Client: What surface does this minibinder cover on its target, a Streptomyces class I SAM-dependent methyltransferase?

The target sequence is: MTAGFYERPDVAQWLSRLPVFAGERLLLEALGDGRQRVAVDVGAGAGRLRPTLRAAGWIYRAADPSAAQIERLLLDQPDAEAVVADGSDLPWADGSAELALLAFHVLEAIRPRARRLATLREVRRILKPGGVLLLSHHRRWRYHPAKQVCHWIADGRGGADFGDLVLRGRTRTGGVRVDHLPMHILGGAELRGMARACGFRPVGRVPLKAADGRLTRLLARDVLCRWEAV

The starting binder, of 89 residues, is: GLDELFEGMTDEELARLMLRLIAYLEGPGDVMDLAGWDDSEEIRREVRRLRERPGEILAVAEILDRLWEELNRQNPDNPDFQPDIIFDD

The predicted pose of the binder on its target:
Amino acid sequence: MTAGFYERPDVAQWLSRLPVFAGERLLLEALGDGRQRVAVDVGAGAGRLRPTLRAAGWIYRAADPSAAQIERLLLDQPDAEAVVADGSDLPWADGSAELALLAFHVLEAIRPRARRLATLREVRRILKPGGVLLLSHHRRWRYHPAKQVCHWIADGRGGADFGDLVLRGRTRTGGVRVDHLPMHILGGAELRGMARACGFRPVGRVPLKAADGRLTRLLARDVLCRWEAV
Amino acid sequence: GLDELFEGMTDEELARLMLRLIAYLEGPGDVMDLAGWDDSEEIRREVRRLRERPGEILAVAEILDRLWEELNRQNPDNPDFQPDIIFDD
């Protein structure tokens, strides 16, 4: 089901039209000049971040498990280094990158937990010690808490993880139909535990989309985290 | 409305209820970040107790959903308060 969703051309178009979010700009600017070091965009889709990363001086590499997404990326950006690959099995050497991205909730599109851990371990493997991972996620307590509780009560006997949801609706921008999209809404404590287990130290986080204001910092639905490879 | 849901609660009672739900969903560290409180054994114990009472925590979660819906409606121009996907009923 999840694989089918990302294969749809209208979904690829919707994702390709997402802006570079204000939080992404903020944290990328804080990293300074890329100095021709390697950035790997994991779950890159059609590569919306490539122009920004290249302008900031990074060598860009992309992986996405969807062949349709990589095809779109290469049509739009034919000189890009982009491969069809699962995030848990990346085709790059140990310590070959200084920056990695799991942008726009890529990790939350991965179920079950074991596959999320495998993805983080693979990202850690390709990063040098001291390298940076940028990842975004929803704030669990801002994201339909009653639906999460209902899902866990109904399916917990069947092994469902707390935070698992199935999305049905339409995208707010573009009106793209979402028929059945399994997601895992990550919790803060869960993320800190995964960081420790996979060789990362959380360094900071900002609101993903607006990146300003005290109310936004406290209550934003979406956050972007900076983790350091240990 | 929301006023009726919170009627009869002191500010302290409401704050503790919200911290319990947030701790249940996110873990005590996020409660500390949001409220400035230290991660404590008392909070962890309360989270464990709430997990044994799914009907009670569901009722609290429904109150929080309504609060977030109103907050989002009051902030239409802030993209960090607007969902990326609008759910079917």
């Amino acid at each position: 089901m999840t694989a089918g969703f990302y294969e749809r051309p209208d979904v690829a178009q919707w994702l390709s039209r997402l802006p570079v979010f204000a939080g992404e700009r903020l944290l990328l600017e804080a990293l300074g000049d890329g100095r021709q070091r390697v950035a790997v965009d994991v779950g890159a889709g059609a590569g919306r971040l490539r122009p920004t990363l290249r302008a900031a001086g990074w060598i860009y590499r992309a992986a996405d498990p969807s062949a349709a997404q990589i095809e779109r990326l290469l049509l739009d950006q034919p000189d890009a280094e982009a491969v069809v690959a699962d995030g848990s099995d990346l085709p790059w050497a140990d310590g070959s990158a200084e920056l990695a991205l799991l942008a726009f909730h890529v990790l939350e599109a991965i179920r079950p937990r074991a596959r999320r851990l495998a993805t983080l371990r693979e990202v850690r493997r390709i990063l040098k010690p001291g390298g940076v991972l940028l990842l975004s996620h929803h704030r669990r307590w801002r994201y339909h808490p009653a639906k999460q509780v209902c899902h866990w009560i109904a399916d917990g006997r069947g092994g469902a993880d707390f935070g698992d949801l199935v999305l049905r609706g339409r995208t707010r921008t573009g009106g793209v139909r979402v028929d059945h999209l399994p997601m895992h809404i990550l919790g803060g404590a869960e993320l800190r535990g995964m960081a420790r287990a996979c060789g990362f130290r959380p360094v900071g986080r900002v609101p993903l989309k607006a990146a300003d204001g005290r109310l936004t910092r406290l209550l934003a639905r979406d956050v972007l985290c900076r983790w350091e490879a240990v | 409305g929301l006023d009726e849901l919170f009627e009869g609660m002191t500010d302290e009672e409401l704050a503790r209820l919200m911290l319990r739900l947030i701790a249940y969903l996110e873990g005590p560290g996020d409660v500390m970040d949001l409220a400035g409180w230290d991660d404590s054994e008392e909070i962890r114990r309360e989270v464990r107790r709430l997990r044994e009472r799914p009907g009670e925590i569901l009722a609290v979660a429904e109150i929080l959903d309504r609060l977030w819906e109103e907050l989002n409606r009051q902030n239409p121009d802030n993209p960090d308060f607007q969902p990326d996907i609008i759910f079917d009923d």

Consultant: The binder's second and third helices cover a largely hydrophobic patch formed by target W141, P145, A146, V149, W152 and I153. Its C-terminal loop crosses a neighboring patch at target L215, L219 and A220, then follows the arginine-rich stretch from R168 to R172. The structures are all computed, so every effect on binding is a prediction rather than a measurement. Each variant is compared with the reference, meaning the best design so far.

Client: How does Y24Q/L58F compare with the starting design?

Consultant: It ranks lower. In the binder's second helix, Y24 rests against target W152, whereas glutamine finds no lasting partner. In the third helix, F58 keeps leucine's contacts with target V149 and C150 but loses A146. Binder I57 now reaches W152, which apparently does not make up for the lost packing, though either substitution could be responsible.

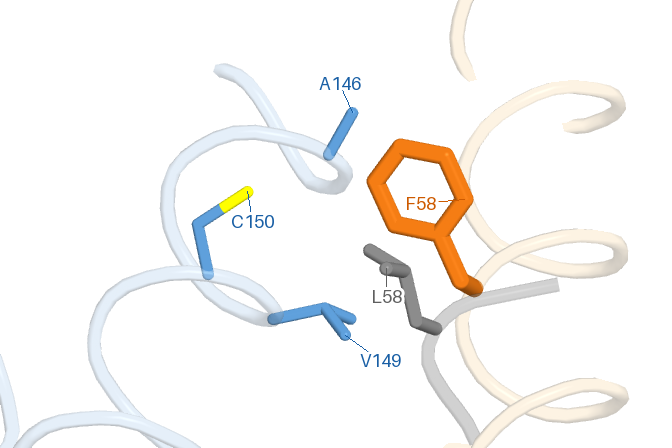
L58F beside target A146, V149 and C150, with the old side chain gray, the new one orange and target residues blue. In every panel, a dashed line is a polar contact in that particular model; some don't hold up in repeat predictions, and the text doesn't count them.

Client: What about G29A/L58I/D88N?

Consultant: Predicted binding is essentially unchanged. Binder A29 only grazes target R192, while I58 retains C150 and trades A146 and V149 for I153. In the binder's loop, N88 gives up the salt bridge to target R177 but preserves the backbone hydrogen bond with R168. That salt bridge seems dispensable, at least in this combination.

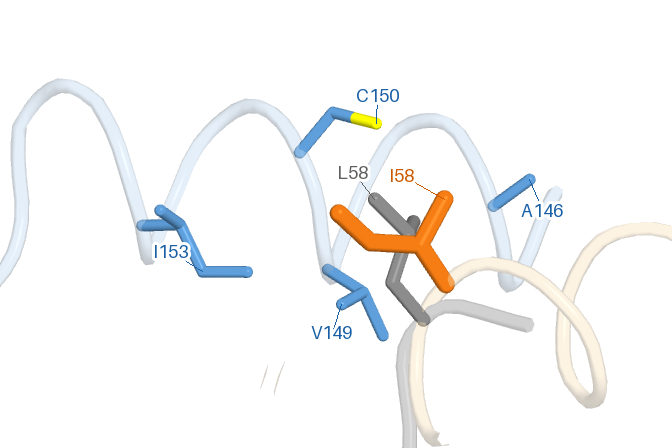
L58I with target A146, V149, C150 and I153.

Client: What happens with Y24I/P54L?

Consultant: Predicted binding is sharply reduced. In the reference, binder Y24 and P54 meet the adjacent target residues W152 and I153. Both replacements are hydrophobic but differently shaped, so a poorer fit is plausible. The variant cannot be placed reliably, however, leaving its contacts unknown.

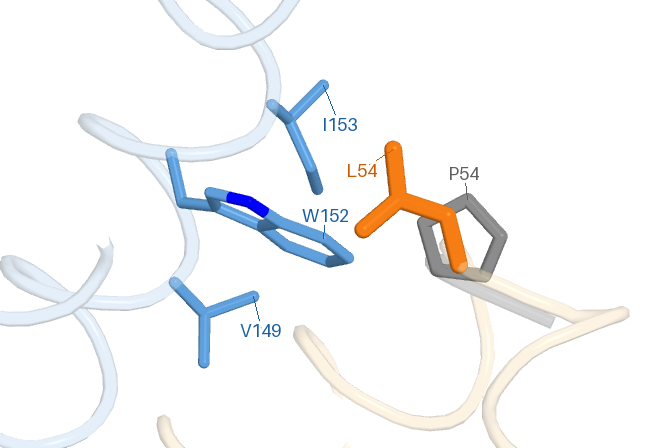
P54L, overlaid on the reference pose, with target V149, W152 and I153.

Client: And I22S/R51D/I86M?

Consultant: It underperforms in silico, and its position on the target is uncertain. Serine removes hydrophobic bulk that lies against target W141, aspartate reverses a charge near W152, and methionine replaces a branched loop residue that touches R172 and pairs with the backbone of R170. Any of these could contribute.

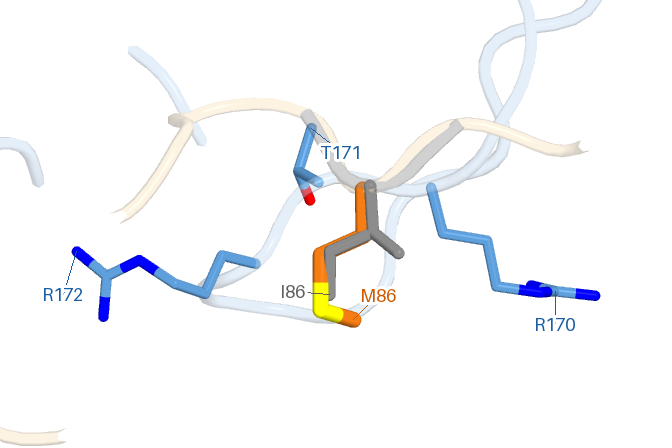
I86M alongside target R170, T171 and R172.

Client: How does L25K/D88E fare?

Consultant: This pair is predicted to destabilize the complex. Binder L25 normally nestles among target R140, W141, P145 and F162, probably an awkward place for a positive charge. Glutamate keeps the charge that binder D88 offers target R177, but on a longer side chain. Without a dependable model of the bound variant, the cause remains conjecture.

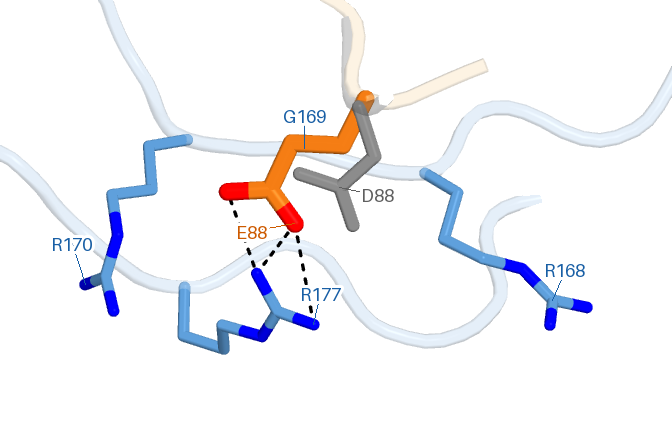
D88E near target R168, G169, R170 and R177.

Client: What does W37E do alone?

Consultant: It ranks about level with the reference and is not adopted. Neither tryptophan nor glutamate at this position in the binder's second helix makes a persistent contact with the target, which fits the neutral result.

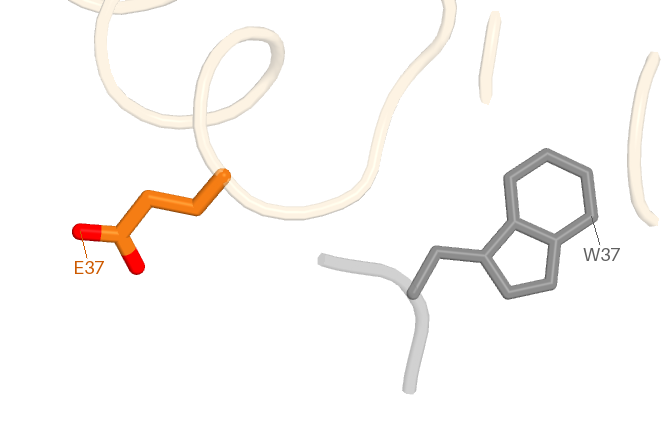
W37E, with the old binder superimposed on the new pose and no target residue close enough to draw.

Client: What is the result for D80Y/D88Y?

Consultant: It ranks far lower, with no trustworthy bound arrangement. Binder D80 sits closely among target K209, A210, T216 and A220, hydrogen bonding to the backbone of K209 and A210. Tyrosine may be too bulky there. The other tyrosine removes the charge that pairs with target R177, so the effects cannot be separated.

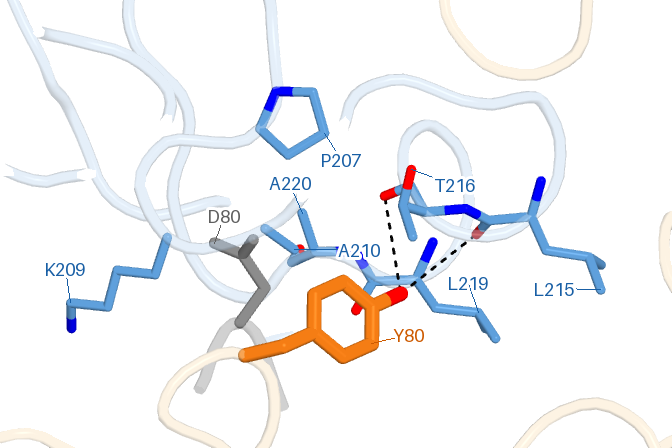
D80Y among target K209, A210, T216 and A220.

Client: And Y24K/P54L/D84V?

Consultant: Predicted binding is greatly reduced. In the binder's loop, D84 touches target F104 and forms a salt bridge with K209, which valine cannot do. The other substitutions alter the residues facing target W152 and I153. Disturbing both regions may be too much, but the variant's placement is too uncertain to tell.

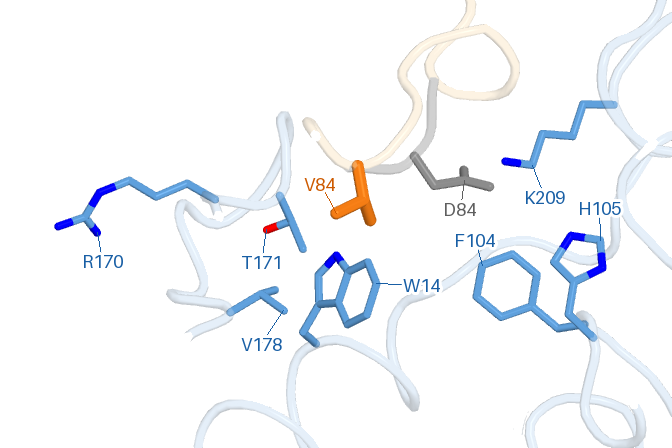
D84V with target W14, F104, H105 and K209.

Client: How about Y24V/L71M/F87P?

Consultant: It performs much like the reference in silico. Binder V24 still touches target W152, but M71 loses leucine's contact with L219. In the loop, P87 keeps target H144 while giving up the ring's contacts with Y143, K147 and L167. Gains elsewhere, including binder R51 against target W152, may compensate. The starting design remains the reference.

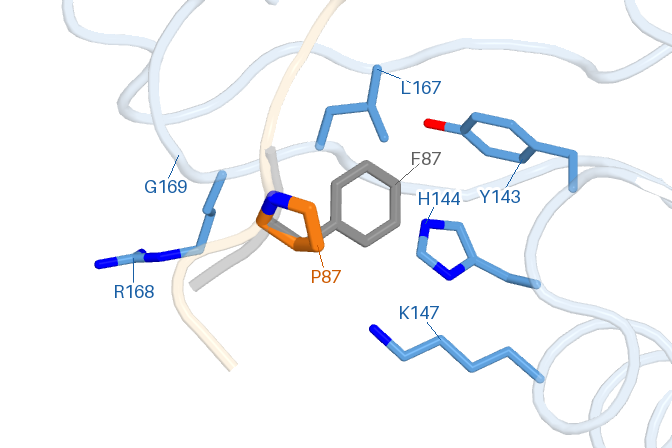
F87P beside target Y143, H144, K147 and L167.

Client: What comes of M32L/D80A?

Consultant: Predicted binding is improved, and this becomes the reference. Binder A80 loses aspartate's hydrogen bonds to target K209 and A210, yet still touches A220 and pairs with the backbone of R221. It also removes a negative charge near target D222, so relief of repulsion may outweigh the lost bonds. Binder position 32 has no stable contact before or after, although an indirect contribution is possible.

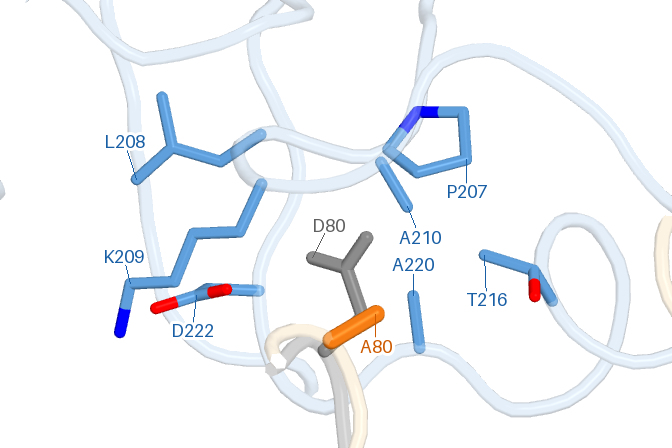
D80A with target K209, A210, A220 and D222.

Client: Where does E26T/D84I rank?

Consultant: Lower than the new reference. Binder E26 hydrogen bonds to the target backbone at R140, W141 and G188, while the shorter threonine merely rests on W141. Binder I84 keeps target F104 and the backbone bond with R172, and adds W14, but loses the K209 salt bridge. This also removes a charge near target D222, but here the lost polar interactions seem to cost more.

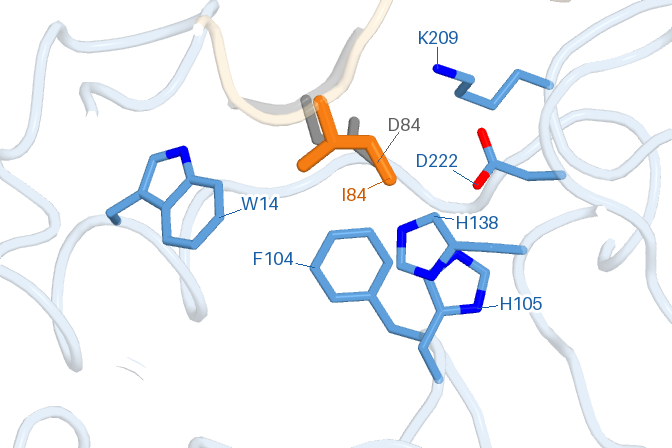
D84I near target W14, F104, K209 and D222.

Client: What does W37E do on the present reference?

Consultant: It ranks far higher and is carried forward. Tryptophan has no steady partner, and glutamate only brushes target R113 and G193, but the binder shifts. Its E12 gains a salt bridge with target R214, while its M18 and L19 meet target L219 and L218. Some contacts disappear, including binder Y24 with target W152. The benefit probably comes from this repositioning, though the local contacts do not explain why it happens. A substitution that is neutral in one background can matter in another.

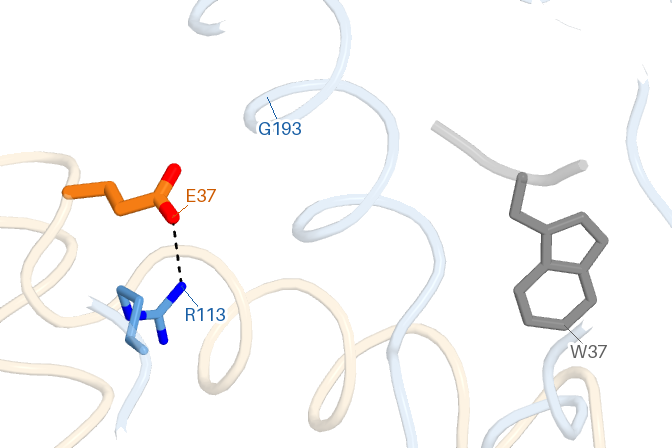
W37E near target R113 and G193, with the old binder superimposed on the new pose.

Client: What about W68F?

Consultant: It underperforms by a wide margin in silico. From the binder's third helix, W68 contacts target R142, L219 and R221. The smaller phenylalanine instead meets W141, R142 and P145, and the binder moves, losing its E12 salt bridge and its L19 contacts with target L218 and L219. The larger ring may be needed to hold the reference orientation.

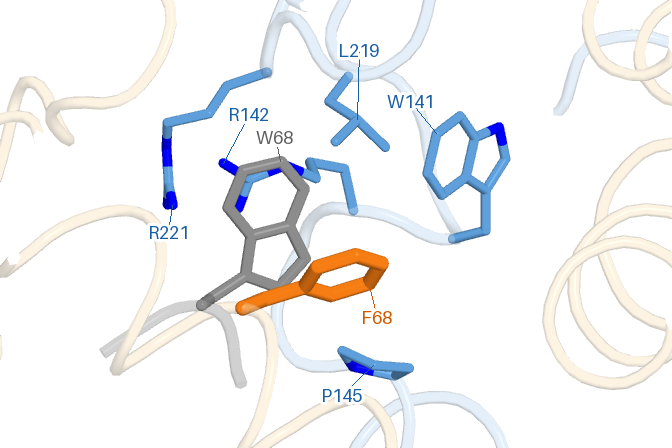
W68F among target W141, R142, P145, L219 and R221.

Client: And L25M?

Consultant: It is predicted to destabilize the complex substantially. Binder L25 now lies against target W141, and the longer methionine also reaches R140, P145 and F162. Yet binder E12 and L19 again lose their hold on target R214, L218 and L219. Extra local packing apparently comes at the expense of more valuable contacts elsewhere.

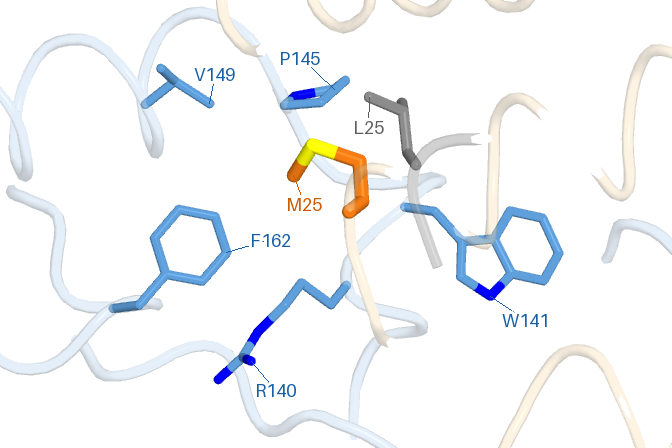
L25M with target R140, W141, P145 and F162.

Client: How does A35L/G36A/P54A perform?

Consultant: It outperforms the reference in silico and replaces it. Binder L35 reaches target G159 and A160, which alanine does not, and A36 lightly touches R113 and A160. Binder A54 retains proline's contact with target I153, while R51 gains hydrogen bonds to the target backbone at I153 and D155. Alanine also generally suits helices better than glycine or proline. Both packing and helix stability may help, but no single substitution can take the credit.

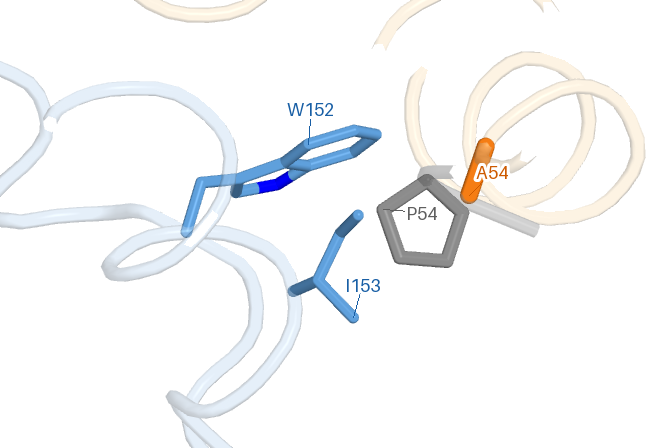
P54A beside target W152 and I153.

Client: What is the effect of F81E?

Consultant: Predicted binding is severely reduced, and no reliable placement emerges. In the binder's loop, F81 lies across target L215, T216, L219 and A220. Glutamate removes the aromatic surface and would put a charge against a mostly nonpolar patch, which is the likely reason.

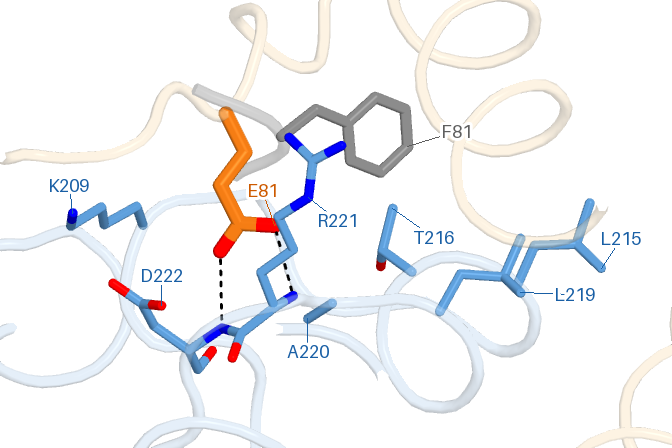
F81E with target L215, T216, L219 and A220.

Client: What about L19V/A61L/D88E?

Consultant: That variant ranks much lower. Binder V19 touches target L218 instead of L219. Binder L61 keeps target P145 and V149 but exchanges A146 for W141, and E88 moves its salt bridge from target R177 to R170. Nearby, binder L58 loses target A146 and C150, and binder L64 loses W141. This suggests that leucine at 61 crowds the helix face, although its effect is not isolated.

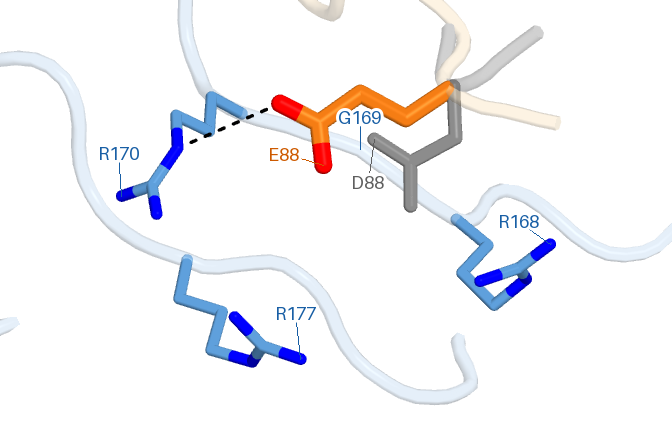
D88E alongside target R168, G169, R170 and R177.

Client: And A15V/L50Y/A54E?

Consultant: Predicted binding is reduced. Binder V15 makes fuller contact with target L219 as binder L19 loses it. Binder Y50 and E54 keep their predecessors' partners, target W152 and I153, but binder R51 loses its hydrogen bond to I153. A charge beside that hydrophobic residue may be unfavorable, though these modest changes identify no clear cause.

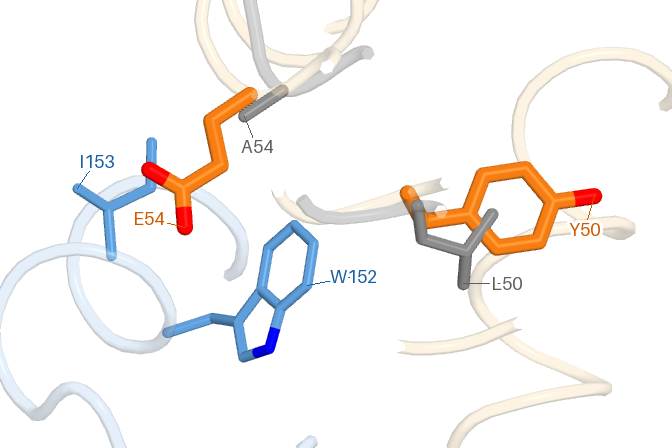
A54E and L50Y beside target W152 and I153.

Client: Which design is best overall?

Consultant: The one carrying M32L/A35L/G36A/W37E/P54A/D80A. It ranks far higher than the start, and its interface is modeled with confidence.

Its sequence is: GLDELFEGMTDEELARLMLRLIAYLEGPGDVLDLLAEDDSEEIRREVRRLRERAGEILAVAEILDRLWEELNRQNPDNPAFQPDIIFDD

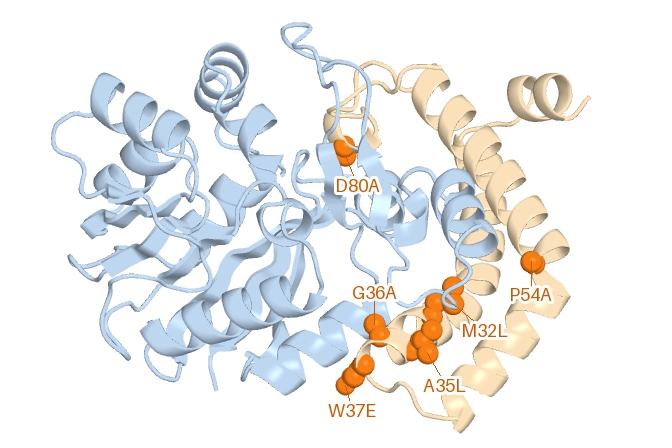
The whole final complex, with the target pale blue, the binder pale orange and side chains that differ from the start as orange spheres.

Client: So what does this target want from a binder?

Consultant: The predictions favor hydrophobic coverage of both the W141 and L219 regions of the target. Single substitutions give the clearest evidence, preferring phenylalanine at binder position 81, tryptophan at 68 and leucine at 25. Glutamate at 37 is favored once M32L/D80A is present, apparently through a pose that brings binder E12 to target R214, and M18 and L19 to the L219 patch.

With less certainty, they favor alanine at binder positions 54, 61 and 80, and leucine at 32 and 35; in the final model, L32 meets target W152 and F162. The preferred loop pairs with the target backbone at R168, R170 and R172, with binder D84 facing target K209.

The predictions argue against a negative charge at binder position 81, a smaller ring at 68 and methionine at 25, and more tentatively against bulk at 54, 61 or 80. They favor side chains that preserve the fit of the whole binder over those that simply add local contacts.